The nanobody covers a largely helical patch near the C-terminus of its target, a DUF3263 domain-containing protein from Rhodococcus. Here a tryptophan and a leucine offer a hydrophobic surface beside a run of arginines.

Target sequence: MLTATPMEMIAFERRWYRLGGGPADAIRTEFGLPPAIFFRRLEDFLETDRPDTITPSEASEMLRVCRRRLWLDK

Starting nanobody: EVQLVESGGGLVQPGGSLTLSCAASGSTISSYPLAWYRQAPGKKRELVAGINSRRRLYYMDSVKGRFTISRDNAKNSVYLQMNSLRAEDTAVYYCAAYEPGGIIPSYWGQGTLVTVSS

A model of the two together, with the target as the first chain:
């Protein structure tokens, strides 16, 4: 299995963003990515190609979480 | 075991400035990411600005260019300089600290009220 799609990353983070974002260990286990890479890719996707299945409110909250996790570098 | 106490809130006119201060005690905060959050009536608490232990900065979009966060590890303190204040900045402002491994704040101050009104 190569890399997860943006929709798989969104589905994962839909479970976690209200709790501060996916735990680092879960991200590494499920996606094989460091948290910094995961959140940067998710941020980029939400900013450029947000799917219409995600409301603007949910996308905004996910983006806030991505930016916080990138700032924390965790 | 970290205690945070905010000060500097008050009533200010639109376009005005305030400096918020947060004094920490109980532990040296040099290794902690630090942040200011705010909560307006009827709204969720939101992250306004952050400064981590390496002085990497975060600002929410609506405050960029107007607010400046800084830390003084020698005084065990964090500050928020707020310029060009708007009515929308009216809120209770909270100082917060993360445990070095944490992804949500572990310690909160009591809050200091900032009211921007003519």
């Amino acid at each position: 299995m190569l890399t997860a799609t943006p929709m798989e990353m969104i589905a994962f983070e839909r479970r976690w963003y209200r709790l501060g974002g996916g735990p680092a260990d879960a991200i590494r286990t499920e996606f094989g990515l460091p948290p910094a890479i995961f959140f940067r890719r998710l941020e980029d996707f939400l900013e450029t190609d947000r799917p219409d299945t995600i409301t603007p409110s949910e996308a905004s909250e996910m983006l806030r979480v991505c930016r916080r996790r990138l700032w924390l570098d965790k | 075991e970290v205690q945070l106490v905010e000060s500097g809130g008050g009533l200010v006119q639109p376009g005005g400035s305030l400096t918020l201060s947060c004094a920490a005690s109980g532990s040296t905060i040099s290794s902690y990411p630090l942040a200011w959050y705010r909560q307006a009536p009827g709204k969720k608490r939101e992250l306004v600005a952050g400064i981590n232990s390496r002085r990497r900065l975060y600002y929410m979009d609506s405050v960029k260019g107007r607010f400046t966060i800084s830390r003084d590890n020698a005084k065990n303190s964090v500050y928020l300089q707020m310029n060009s204040l708007r009515a929308e900045d009216t809120a209770v402002y909270y100082c917060a600290a993360y445990e070095p491994g944490g992804i949500i704040p572990s310690y909160w101050g009591q809050g200091t009220l900032v009211t921007v009104s003519s």

Residues are numbered sequentially along each chain, not by an antibody scheme. At the start, all three binding loops (CDR1, CDR2 and CDR3) meet at target Trp71, with further contacts on Leu72 and the arginines Arg67, Arg68 and Arg69. All structures and binding effects described here come from computation rather than experiment. Each design mutates the nanobody and is compared with its parent, the best design up to that point.

## Design 1: Pro33→Ala

Pro33 in CDR1, which rests against target Trp71 and Leu72, is changed to alanine. The mutation is predicted to improve binding and is carried forward. Ala33 keeps the contact with Trp71 but no longer reaches Leu72. A smaller residue may let the tryptophan settle more comfortably against the nanobody.

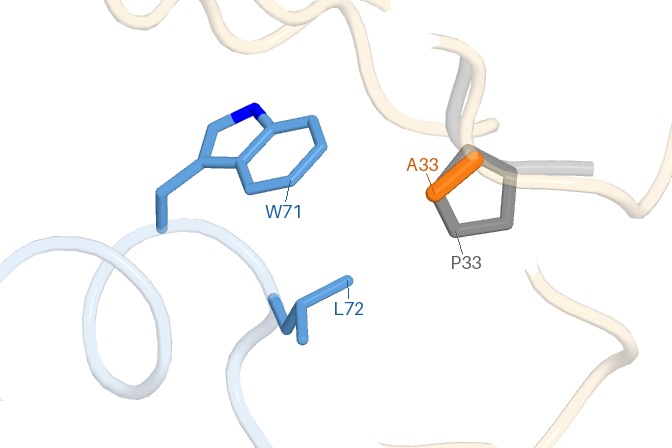
Pro33→Ala, with the old side chain in gray, the new one in orange, and target Trp71 and Leu72 in blue. Dashes in these pictures mark polar contacts in a single prediction; the text follows the consensus of the predictions, so the two can differ.

## Design 2: Ile103→Ser

Serine replaces Ile103, a CDR3 residue that lies against target Arg69 and hydrogen-bonds through its backbone to Arg68. Predicted binding is greatly improved, and this design becomes the parent.

Ser103 preserves both interactions, and the differences appear elsewhere. Binder Tyr98 gains a hydrogen bond to target Arg68, and binder Asn52 gains one to the backbone of Lys74. Binder Arg56 shifts its packing from Trp71 to Lys74 and loses its bond to the Leu70 backbone, while binder Arg54 loses a salt bridge with Asp73. A small polar side chain probably suits the charged surroundings better, allowing the whole interface to readjust.

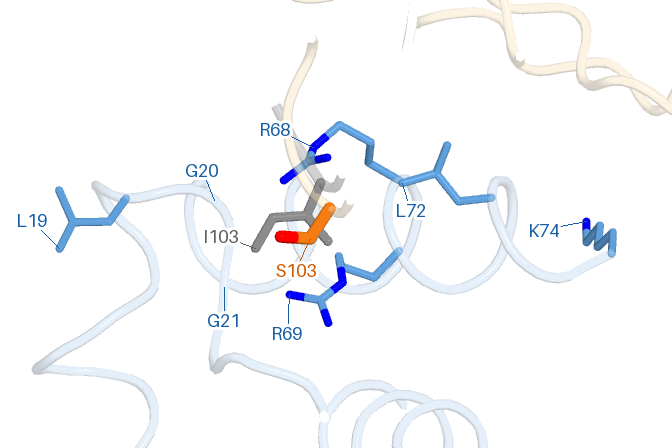
Ile103→Ser, shown with target residues including Arg68, Arg69, Leu72 and Lys74.

## Design 3: Leu57→Trp

Leu57 in CDR2 only grazes target Trp71 and is here enlarged to tryptophan. The design ranks far worse, so leucine stays. Trp57 makes no more than the same marginal contact, and the hydrogen bond from binder Tyr98 to target Arg68 disappears. The added bulk may disturb the seating of the nanobody without supplying useful packing.

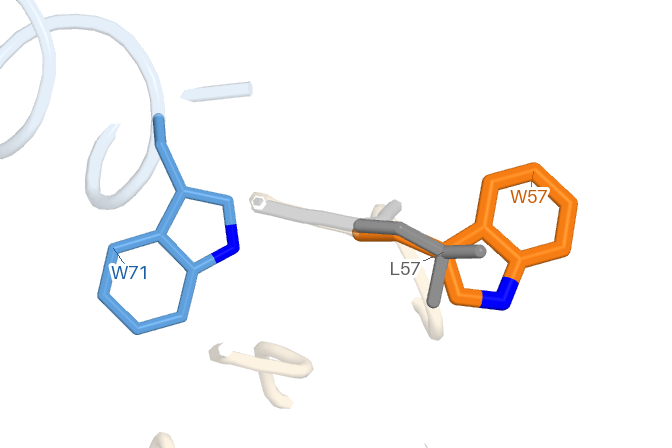
Leu57→Trp, shown with target Trp71.

## Design 4: Ser103→Asp

Aspartate introduces a negative charge where Ser103 contacts target Arg69 and bonds through its backbone to Arg68. This is predicted to impair binding, and serine is retained. Asp103 keeps those contacts and even adds a salt bridge with Arg69, so the contacts do not explain the result. One possibility is that stripping water from the carboxylate costs more than the ion pair returns.

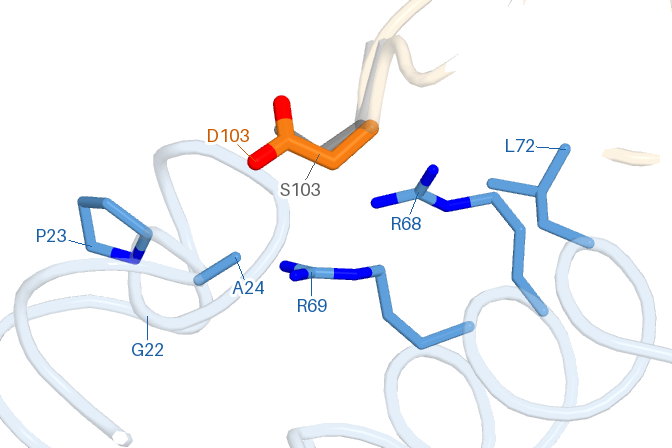
Ser103→Asp among target residues including Arg68, Arg69 and Leu72.

## Design 5: Arg54→Ala

In the parent, Arg54 of CDR2 only brushes target Asp73 and Lys74. Shortening it to alanine is predicted to be deleterious, and the mutation is dropped. Ala54 has no persistent contact with the target. Even a loosely placed arginine may contribute through attraction to the nearby aspartate.

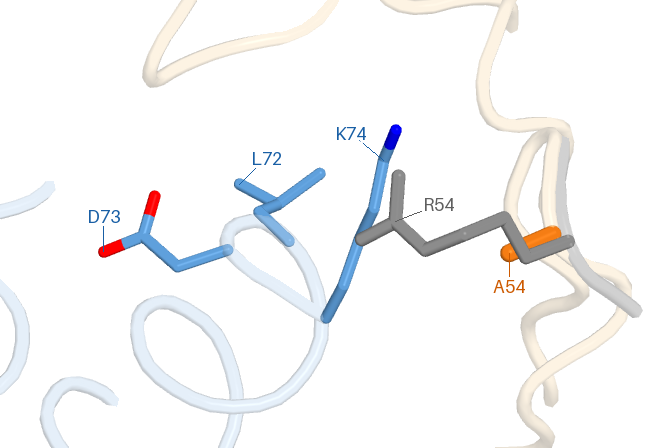
Arg54→Ala, with target Leu72, Asp73 and Lys74.

## Design 6: Gly50→Glu

Gly50 in CDR2 lies just within reach of target Trp71, and glutamate gives it a long, charged side chain. Predicted binding is sharply reduced, leaving the parent in place. The variant cannot be positioned reliably on the target, so its contacts are unknown. Glycine may leave room that the tryptophan needs.

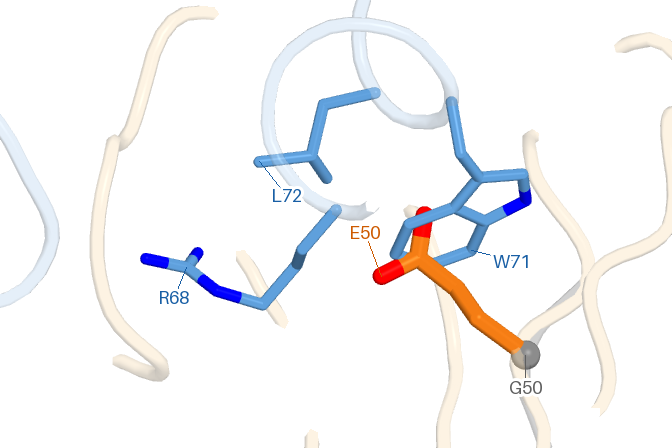
Gly50→Glu overlaid on the parent's pose, with target Arg68, Trp71 and Leu72.

## Design 7: Gly50→Phe

Phenylalanine places an aromatic ring at the same glycine, on the edge of target Trp71. This design ranks far worse and is set aside. No dependable model of the complex emerges. Aromatic rings can stack favorably, but there is probably no space here for another.

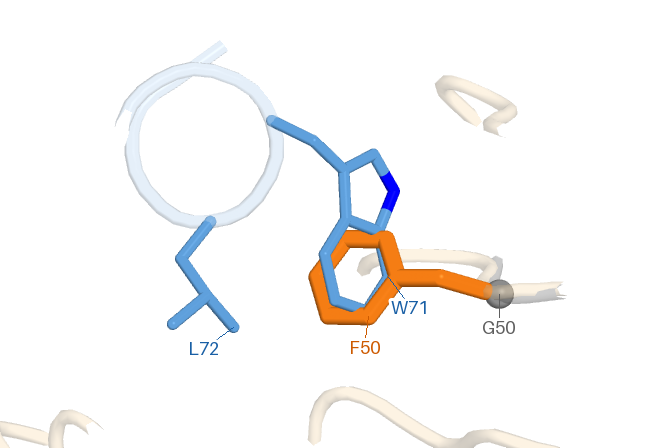
Gly50→Phe superimposed on the parent's pose, beside target Trp71 and Leu72.

## Design 8: Gly50→Met

Methionine, hydrophobic but flexible, now replaces Gly50 and its faint contact with target Trp71. The mutation is predicted to destabilize the complex severely and is not kept. The binding geometry is again uncertain. That an uncharged, adaptable chain fares so poorly suggests that volume is the difficulty.

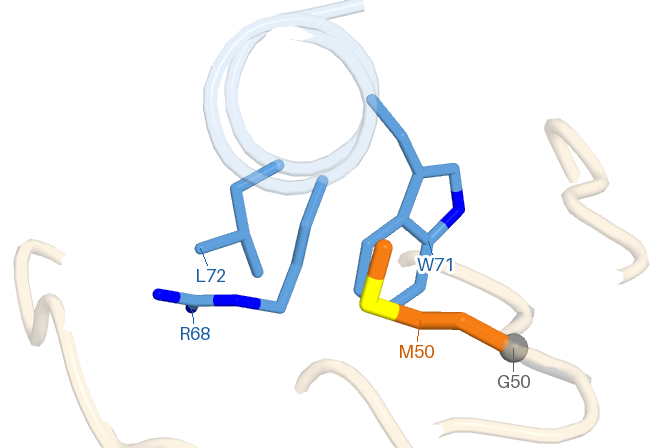
Gly50→Met placed on the parent's pose, with target Arg68, Trp71 and Leu72.

## Design 9: Gly50→Tyr

Tyrosine brings a ring with a hydrogen-bonding hydroxyl to Gly50, at the margin of target Trp71. It is predicted to be strongly deleterious, and glycine remains. No convincing bound arrangement is found. Charged, aliphatic and aromatic replacements share this outcome, which is most simply read as crowding, although small side chains are untested.

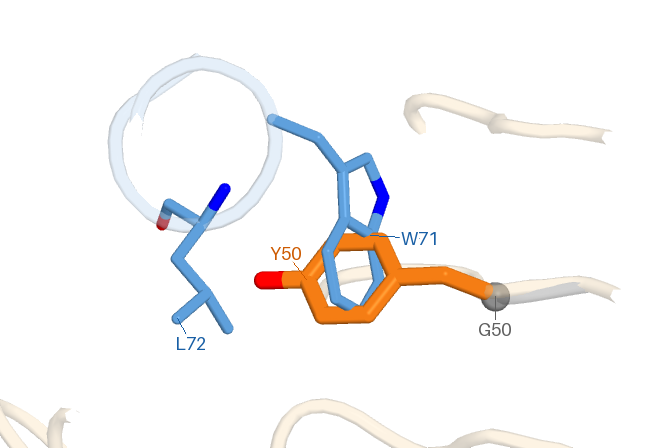
Gly50→Tyr overlaid on the parent's pose, near target Trp71 and Leu72.

## Design 10: Tyr58→Leu

Tyr58 in CDR2 lies against target Arg67 and Trp71 and is exchanged for leucine. The design ranks better and becomes the parent, carrying Ala33 and Ser103 with it. Leu58 still contacts Trp71 but now meets Arg68 in place of Arg67. Its compact hydrocarbon side chain may fit more closely between the indole ring and the aliphatic stem of that arginine.

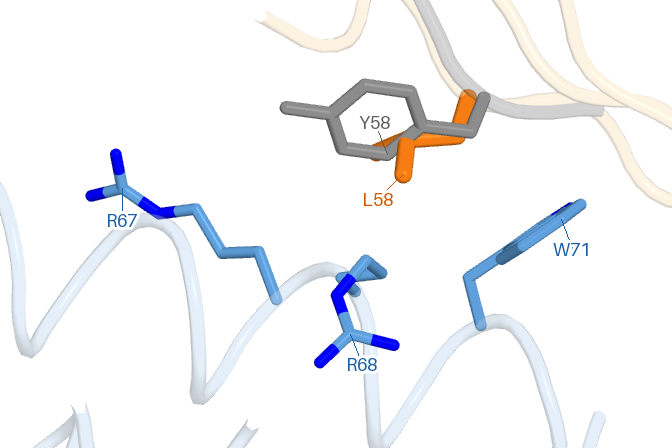
Tyr58→Leu, with target Arg67, Arg68 and Trp71.

## Design 11: Tyr98→His

Histidine replaces Tyr98 of CDR3, which hydrogen-bonds to target Arg68 and packs against Trp71 and Leu72. Predicted binding is reduced, so tyrosine is kept. His98 retains only the Leu72 contact, although binder Arg54 gains hydrogen bonds to the backbone of target Asp73 and Lys74. The smaller, more polar ring seems unable to bridge the arginine and the hydrophobic patch, and the new bonds apparently do not compensate.

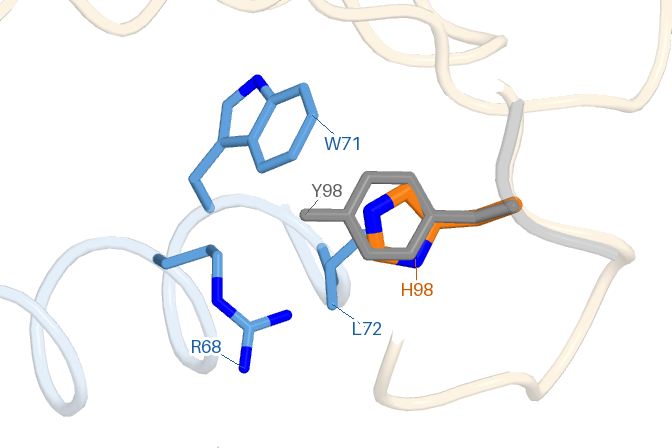
Tyr98→His alongside target Arg68, Trp71 and Leu72.

## Design 12: Gly102→Ala

Gly102 in CDR3, in glancing contact with target Leu72, receives the methyl group of alanine. Predicted binding is essentially unchanged, and the parent stands. Ala102 touches Leu72 just as lightly, while binder Arg54 gains a hydrogen bond to the backbone of target Lys74. This position appears to have room for a methyl group but little for it to pack against.

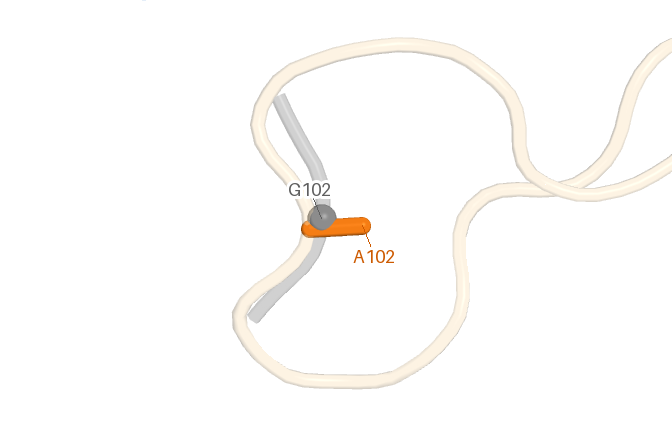
Gly102→Ala, with no target residue near enough to be drawn.

## Design 13: Asn52→Leu

Asn52 in CDR2 sits against target Trp71 and hydrogen-bonds to the backbone of Trp71 and Lys74. Leucine, similar in size but nonpolar, is substituted. The mutation is predicted to impair binding greatly and is discarded. No trustworthy bound structure is obtained, but a leucine side chain cannot form hydrogen bonds and would probably leave these backbone groups without a partner.

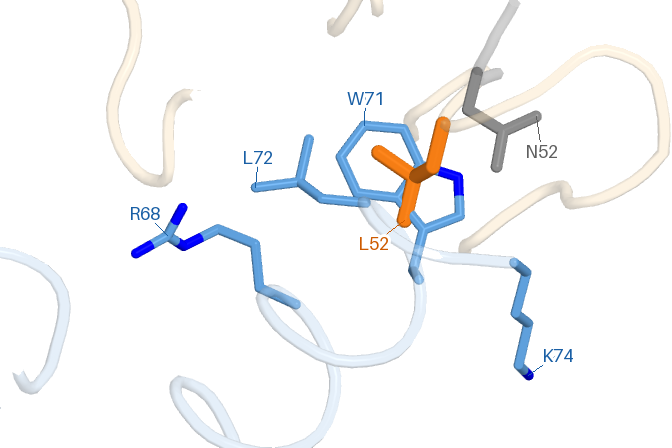
Asn52→Leu superimposed on the parent's pose, with target Arg68, Trp71, Leu72 and Lys74.

## Design 14: Arg54→Gly

Glycine removes the side chain of Arg54, which in the current parent leans on target Lys74. The design ranks worse, and arginine stays. Like alanine before it, Gly54 makes no lasting contact with the target. Glycine might also loosen CDR2, but the loss of arginine's reach and charge could account for both results.

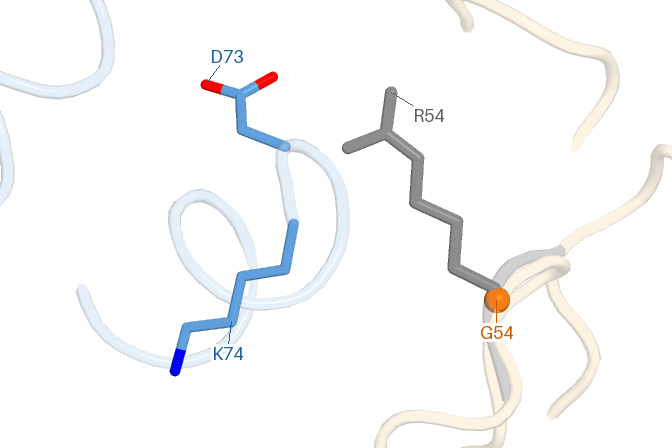
Arg54→Gly, shown with target Asp73 and Lys74.

## Design 15: Ala33→Ile

Ala33, in contact with target Trp71, is enlarged to the branched isoleucine. This is predicted to destabilize the complex markedly, so alanine is retained. Ile33 reaches both Trp71 and Leu72. Binder Ala35 now also meets Trp71, framework Leu47 moves from target Arg68 to Trp71, and binder Arg54 forms a salt bridge with Asp73. However, hydrogen bonds are lost between binder Asn52 and the Lys74 backbone, and between the backbone of binder Arg56 and Trp71. The extra bulk seems to push the target into a less favorable position.

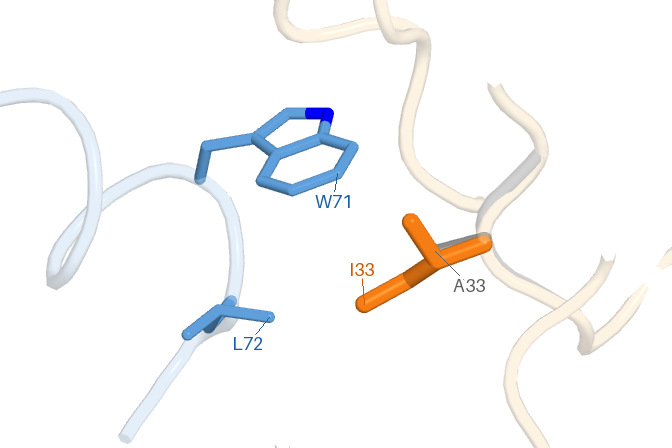
Ala33→Ile with target Trp71 and Leu72, the parent nanobody being overlaid on the variant's pose.

## Design 16: Ala33→Phe

Phenylalanine puts a flat ring where the methyl group of Ala33 meets target Trp71. Predicted binding is much reduced, and the mutation is not adopted. Phe33 contacts Trp71 and Leu72, but binder Asn52 loses its hydrogen bond to the Trp71 backbone. Proline, isoleucine and phenylalanine all reach Leu72 and all rank below alanine, suggesting that room for Trp71 matters more than added packing.

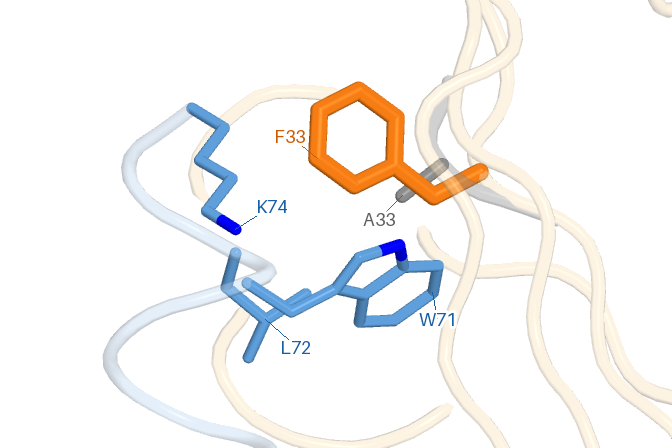
Ala33→Phe near target Trp71, Leu72 and Lys74.

## Design 17: Asn52→Trp

Tryptophan replaces Asn52, which contacts target Trp71 and bonds to the backbone there and at Lys74. The design ranks far worse, and asparagine is kept. The variant has no well-defined placement on the target. An indole can donate a hydrogen bond, but probably not from the same spot; together with the leucine result, this points to a need for a compact polar group.

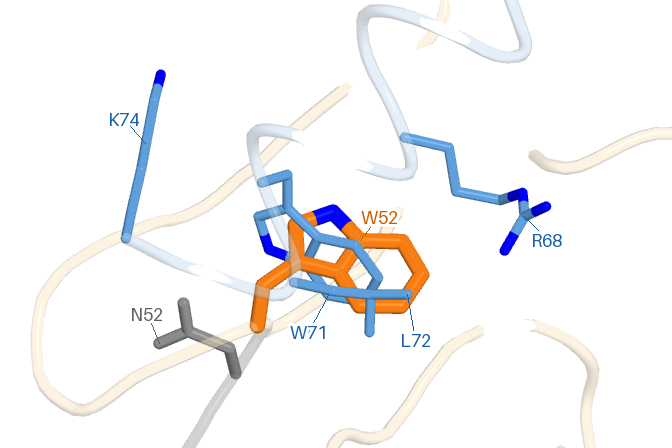
Asn52→Trp placed on the parent's pose, with target Arg68, Trp71, Leu72 and Lys74.

## The preferred design and its interface

Design 10 is the best overall. It combines Pro33→Ala, Tyr58→Leu and Ile103→Ser, ranks far better than the starting nanobody, and has a confidently predicted interface.

Final sequence: EVQLVESGGGLVQPGGSLTLSCAASGSTISSYALAWYRQAPGKKRELVAGINSRRRLLYMDSVKGRFTISRDNAKNSVYLQMNSLRAEDTAVYYCAAYEPGGSIPSYWGQGTLVTVSS

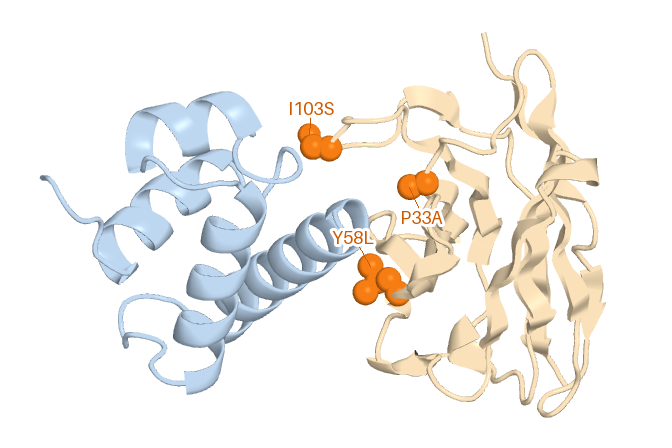
The whole final complex, with the target in pale blue, the nanobody in pale orange, and the side chains that differ from the start as orange spheres.

The predictions favor a binder that surrounds target Trp71 without crowding it. This means alanine at binder position 33, glycine at 50, and leucine in preference to tyrosine at 58. Tyrosine at 98 links the two parts of the site, covering target Trp71 and Leu72 while hydrogen-bonding to Arg68, against which binder Leu47 and Leu58 also pack.

Around this center, polar residues are favored. Asparagine at 52 holds the target's backbone, and the arginines at 54 and 56 lie against its terminal Lys74, although position 56 was not varied. Beside target Arg69, position 103 does best with a small, neutral serine rather than isoleucine or aspartate.

The predictions disfavor bulky side chains at 33 and 50, tryptophan at 57, hydrophobic replacements for Asn52, truncation of Arg54, and histidine at 98. On this surface, added packing or a new salt bridge appears to matter less than leaving space for Trp71 and preserving the hydrogen bonds around it.